The target was a yippee-like protein from Brassicaceae, or possibly one domain of it. Its binding site combined a helical stretch with neighbouring strands and loops.

Target sequence: MGESKTLPKYFYLISKKFVGASGAAFMFSQAMNVVVGPKIGRKLLTGSYVVEDVMCSKCGEKLGWKYVETFNLKQRYKEGMFVIEKLKLTKKY

Starting nanobody (VHH): QVQLVESGGGLVQPGGSLRLSCAASGFTGSILFMGWYRQAPGKQRELVARFFPRGPNYYADSVKGRFTISGDNAKNTVYLQMNSLKPEDTAVYYCNALILSSRRGGELEQYWGQGTQVTVSS

Backbone model:
Amino acid sequence: MGESKTLPKYFYLISKKFVGASGAAFMFSQAMNVVVGPKIGRKLLTGSYVVEDVMCSKCGEKLGWKYVETFNLKQRYKEGMFVIEKLKLTKKY
Amino acid sequence: QVQLVESGGGLVQPGGSLRLSCAASGFTGSILFMGWYRQAPGKQRELVARFFPRGPNYYADSVKGRFTISGDNAKNTVYLQMNSLKPEDTAVYYCNALILSSRRGGELEQYWGQGTQVTVSS
Repeated sequence: MGESKTLPKYFYLISKKFVGASGAAFMFSQAMNVVVGPKIGRKLLTGSYVVEDVMCSKCGEKLGWKYVETFNLKQRYKEGMFVIEKLKLTKKY
Repeated sequence: QVQLVESGGGLVQPGGSLRLSCAASGFTGSILFMGWYRQAPGKQRELVARFFPRGPNYYADSVKGRFTISGDNAKNTVYLQMNSLKPEDTAVYYCNALILSSRRGGELEQYWGQGTQVTVSS
């Protein structure tokens, strides 16, 4: 009960069509038991963004990123969303 | 042909309440979320709340405890109950939806309403 409650947990799969450093990545609306790094500018496939790296709160493993700021209306839905590398997921989605 | 139609805006005194609604129509596929952004004069559009059919919902820190978002899946409609309104809540409120379209190979499509004015003033 306690250790399973401290592993990253993700809610509401939004898309499976993202790409991260290790390959395929999935976007979720929420993530639990994670911590975020500093805000950084990053150029991704669809444009430039302000993001935060996302890490497991227990072990520090880098899992993906969180979108913080976008710069056009077509990308606004990404703000606040978490992109997690498929290889880092603990269950199938 | 996808349309998001907002209603319920208006003028209210500080401490008052308003209820916004937004109905989605003309889409194919499924709505992943609906929500509300707002934009005050001279400021950037900011996320206020998002309704997810199976929750939990999202709220900006500035509205937590005062605003409640809810939905009616049968009507493809989202509501924003705004209580304890403050002058700082004055803005145009825009409905927003993210739809997984069945007609476009499963593409994510974002839509915006025309906006409804909320003014909190004595």

The site comprised target L73, K74, R76 and Y77 in the helical stretch, F11, S29, Q30, M32 and M81 in strands, and Y12, I14, S15, K17 and E79 in loops. Numbering ran sequentially along each chain, not by antibody convention. Every structure was computed and every binding outcome predicted from it, not measured. Each round mutated the best nanobody so far, called the reference.

Round 1 tested R54->F/Q110->N. In CDR2, R54 had packed against target Y12 and hydrogen-bonded to it through its own backbone. In CDR3, Q110 had rested on target Y77 and bonded to the L73 and Y77 backbone. In short, binding was predicted to be far worse. No reliable pose emerged; the shorter asparagine may have failed to reach the helix, but neither mutation was isolated.

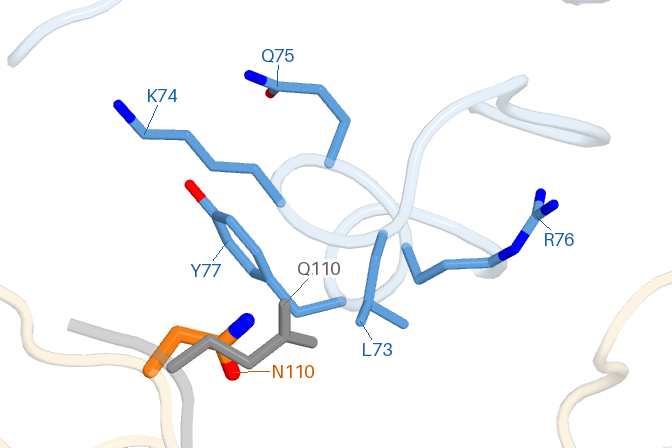
Q110->N near target L73 to Y77, with the old side chain gray, the new one orange and target residues blue. Dashes in these pictures mark polar contacts in a single prediction; the description keeps to bonds found in a majority of the models.

Round 2 introduced R50->W/G55->N in CDR2. R50 had hydrogen-bonded to the backbone of target Y77 and E79, and the G55 backbone to target Y12. The modelled interface rated far below that of the reference. Its geometry was uncertain, though tryptophan probably could not reproduce arginine's spread of hydrogen bonds.

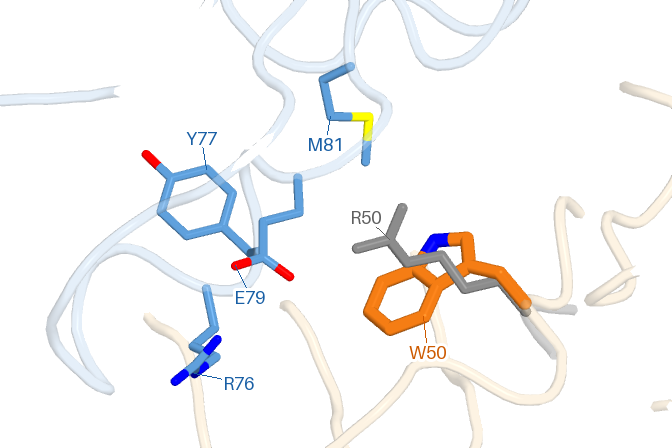
R50->W, laid onto the earlier design's pose, near target R76, Y77, E79 and M81.

Round 3 made F52->Y in CDR2, where phenylalanine had packed against target Y12 and S29. With this mutation, binding was expected to be far poorer. The nanobody could not be placed confidently, suggesting that the added hydroxyl lacked room or a hydrogen-bonding partner.

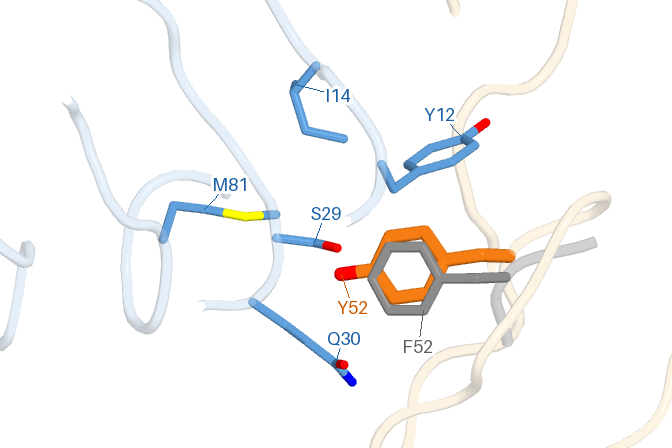
F52->Y near target Y12, S29 and M81.

Round 4 combined L32->D/G105->L. L32 in CDR1 had touched target I14, and the backbone of G105 in CDR3 had bonded to target K17. The prediction, in brief, was much weaker binding. No dependable pose resulted; a charge beside nonpolar I14 or lost glycine flexibility could have been responsible.

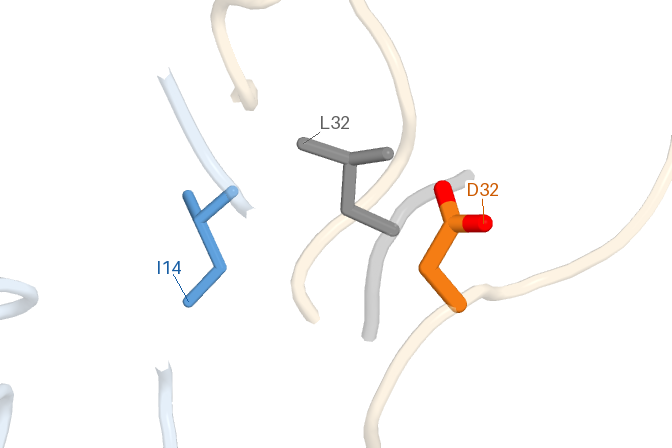
L32->D beside target I14.

Round 5 tested L98->G in CDR3, where leucine had lain against target Y77. The computed interface was far worse than that of the reference. The pose was unresolved, but the single mutation suggested that nonpolar cover for this tyrosine mattered, although glycine may also have loosened the loop.

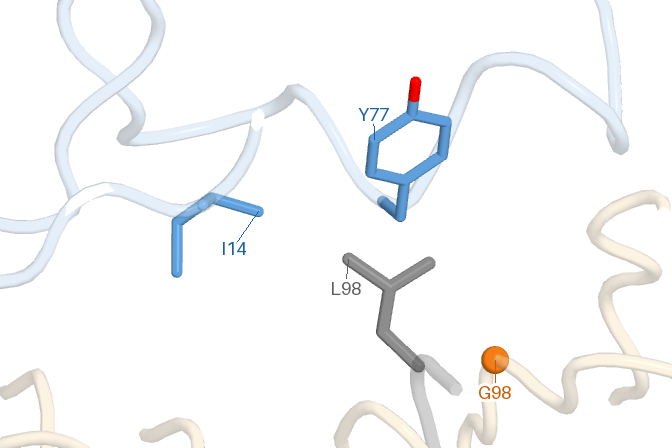
L98->G near target I14 and Y77.

Round 6 applied G55->V/Q110->L, still to the starting design. G55 had made its backbone bond to target Y12, while Q110 had bonded to the helix backbone and touched Y77. With both made, binding was predicted to improve, and the variant became the reference. V55 packed against target Y12 and Q30, and L110 against R76 and Y77. Binder F33 reached target I14, and framework Y37 and W112 gained hydrogen bonds to target E79 and the L73 backbone, respectively, while binder P56 stopped packing against Q30. Together, these gains apparently outweighed the lost contacts.

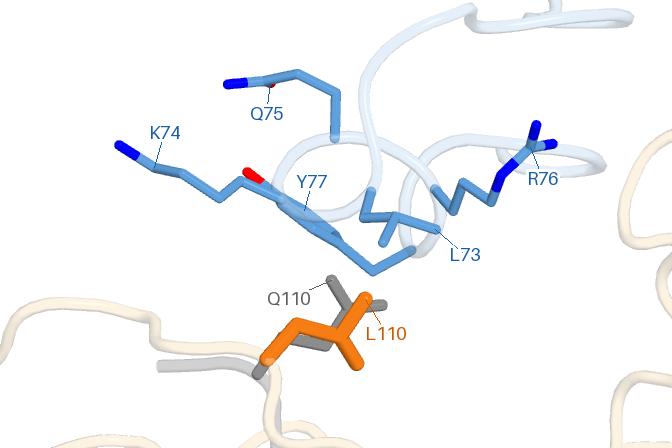
Q110->L near target L73 to Y77.

Round 7 tested P56->W/L100->R. In the reference, P56 in CDR2 had bonded through its backbone to target Q30, while L100 in CDR3 had no persistent contact. The verdict was better predicted binding, and both mutations were carried forward. W56 kept the backbone bond, added another hydrogen bond to Q30, and spread over target F11, Q30 and M32. R100 bonded to the backbone of target I14, although binder L108 lost contact with Y77. The broad indole, the long arginine or both could have supplied the gain.

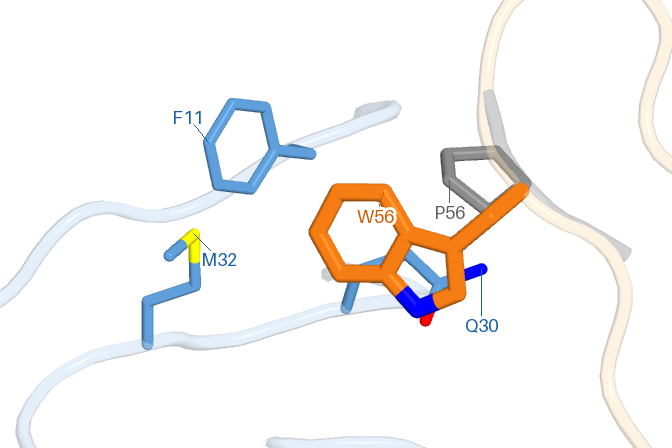
P56->W near target F11, Q30 and M32.

Round 8 introduced P53->W/R100->V. P53 in CDR2 had rested on target Y12, and R100 had bonded to the I14 backbone. The modelled interface fell far below that of the reference. No convincing pose was found. Valine could not donate arginine's hydrogen bond, and replacing proline may have reshaped CDR2.

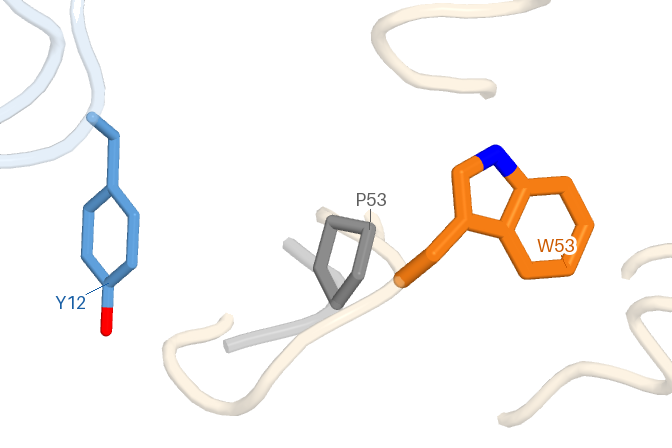
P53->W beside target Y12.

Round 9 paired P53->D/L110->V, at positions that had touched target Y12 and target R76 and Y77, respectively. With this pair, much poorer binding was expected. The placement was uncertain; aspartate may have suited the aromatic neighbour poorly, or valine may have been too short to reach the helix.

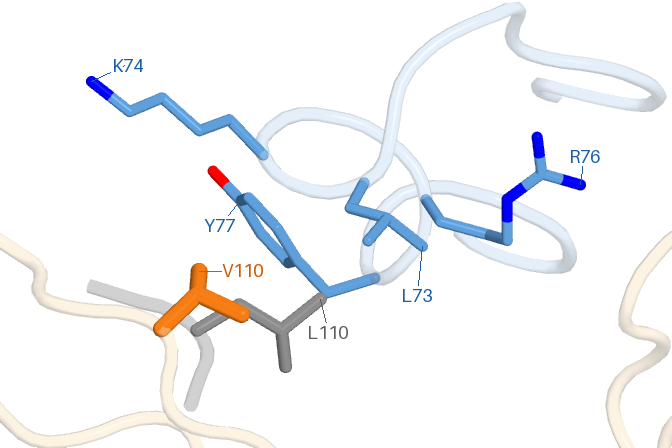
L110->V near target L73, K74, R76 and Y77.

Round 10 made F52->H, where phenylalanine had by then contacted target Y12, S29 and M81. Put briefly, predicted binding was far worse. H52 retained only Y12. Binder R50 also lost its bonds to the backbone of target R76 and Y77, and binder G105 its bond to K17. The smaller, more polar ring probably filled the site less well and unsettled nearby contacts.

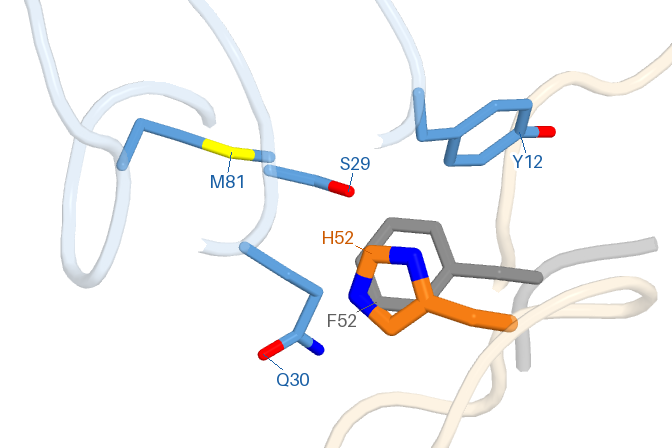
F52->H near target Y12, S29, Q30 and M81.

Round 11 tested W56->N/L98->Y. W56 had covered target F11, Q30 and M32, and L98 had touched Y77. The computed interface ranked far behind that of the reference. No pose was trustworthy, but asparagine offered much less packing surface, and tyrosine may have crowded target Y77.

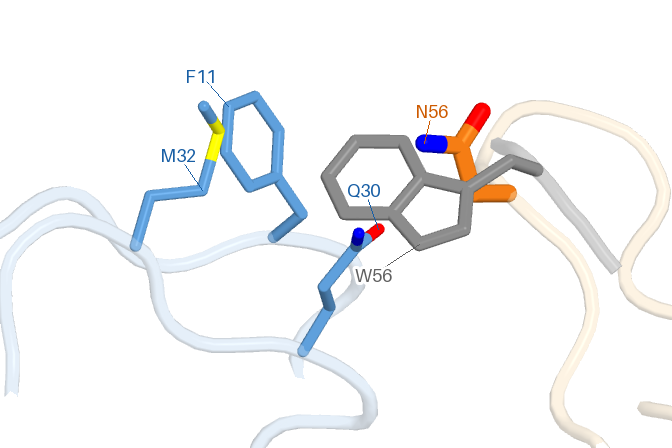
W56->N near target F11, Q30 and M32.

Round 12 made L110->F, where leucine had packed against target R76 and Y77. With this mutation, binding was predicted to be better, and the variant became the reference. F110 kept both contacts and added target K74, while binder L108 regained Y77. The larger ring probably covered more of the helix, including the nonpolar stems of its lysine and arginine.

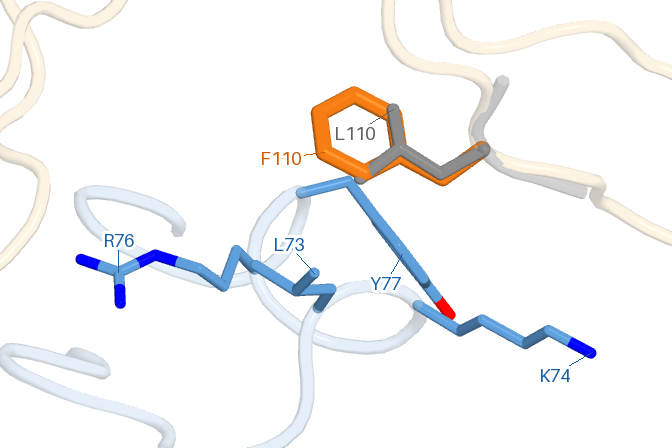
L110->F near target L73, K74, R76 and Y77.

Round 13 combined L32->I/L98->P. In this reference, the L32 backbone had bonded to target Y12, and L98 had lain against Y77. In sum, far weaker binding was predicted. The pose was unresolved; branching near the backbone may have disturbed CDR1, or proline may have distorted CDR3.

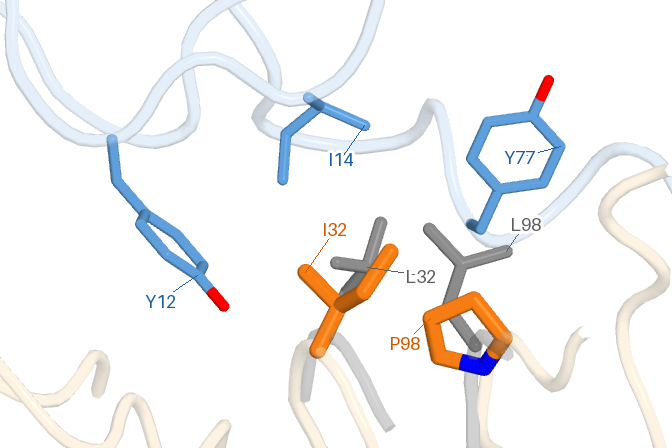
L32->I/L98->P, laid onto the earlier design's pose, near target Y12, I14 and Y77.

Round 14 tested F52->S/F110->L. F52 had touched target Y12, S29 and M81, and F110 had touched K74, R76 and Y77. The modelled interface was far poorer than that of the reference. S52 kept only Y12, and L110 lost K74. Binder F33 shifted from target Y77 to Y12 and S29, binder R50 met M81 but lost its bond to the R76 backbone, and binder Y37 lost its bond to E79. This rearrangement apparently could not compensate for removing both rings.

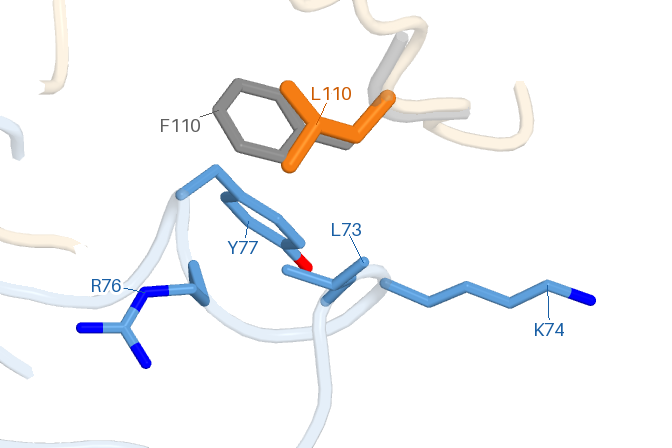
F110->L near target L73, K74, R76 and Y77.

Round 15 introduced V55->D/N57->Q in CDR2. V55 had packed against target F11, Y12 and Q30, whereas N57 had only grazed Q30. With both made, binding was expected to be much worse. No reliable pose emerged. Burying a charge against aromatic residues was a plausible cause, though the mutations were not separated.

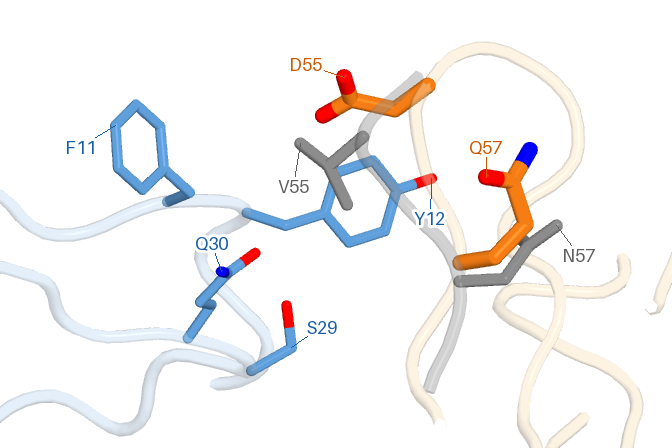
V55->D/N57->Q near target F11, Y12, S29 and Q30.

Round 16 paired F52->Y/F110->V, replacing the rings that had met target Y12, S29 and M81 and target K74, R76 and Y77, respectively. The short answer was far worse predicted binding. The complex could not be modelled confidently. Tyrosine alone had already been disfavoured in round 3, and valine probably covered less of the helix.

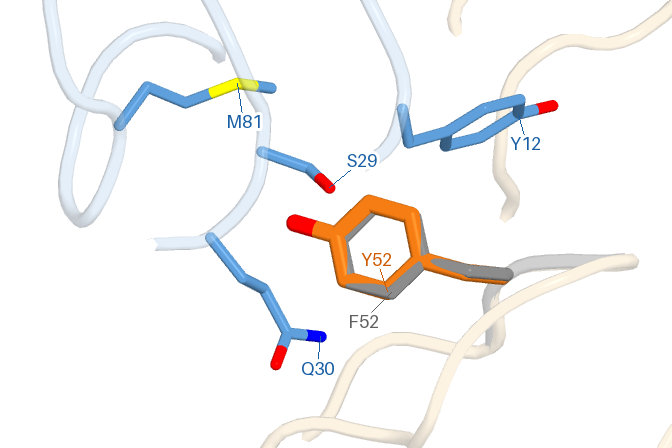
F52->Y near target Y12, S29, Q30 and M81.

The best design came from round 12. It carried G55->V/P56->W/L100->R/Q110->F, had a confidently modelled interface, and was predicted to bind far better than the starting nanobody.

Final sequence: QVQLVESGGGLVQPGGSLRLSCAASGFTGSILFMGWYRQAPGKQRELVARFFPRVWNYYADSVKGRFTISGDNAKNTVYLQMNSLKPEDTAVYYCNALIRSSRRGGELEFYWGQGTQVTVSS

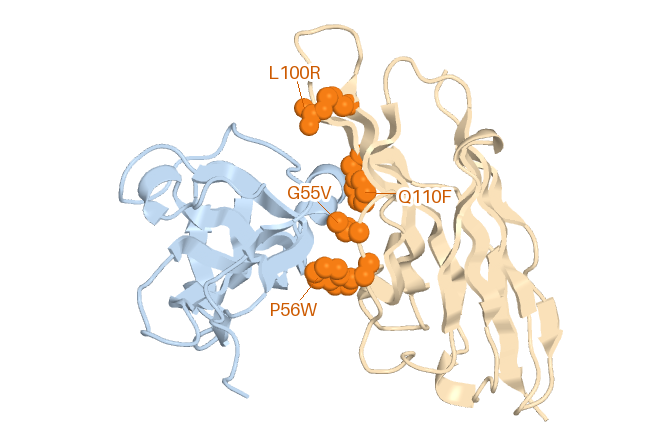
The final complex, with the target pale blue, the binder pale orange and the side chains that differ from the start as orange spheres.

Overall, the predictions favoured nonpolar packing on two target patches, supported by hydrogen bonds. At the helix around target Y77, they favoured phenylalanine at binder position 110 and leucine at 98, alongside bonds from binder R50 and framework Y37, R45 and W112. At target Y12, S29 and M81, they preferred phenylalanine at binder position 52 to either tyrosine or histidine. Nearby, they favoured valine at 55 and tryptophan at 56 over target F11 and Q30, and arginine at 100 reaching the I14 backbone, although each arrived with a second mutation. The clearest changes to avoid were a polar ring at 52 and removal of the side chain at 98. Paired mutations argued less firmly against aspartate at 32, 53 or 55, short side chains at 56 or 110, and replacement of binder R50 or P53.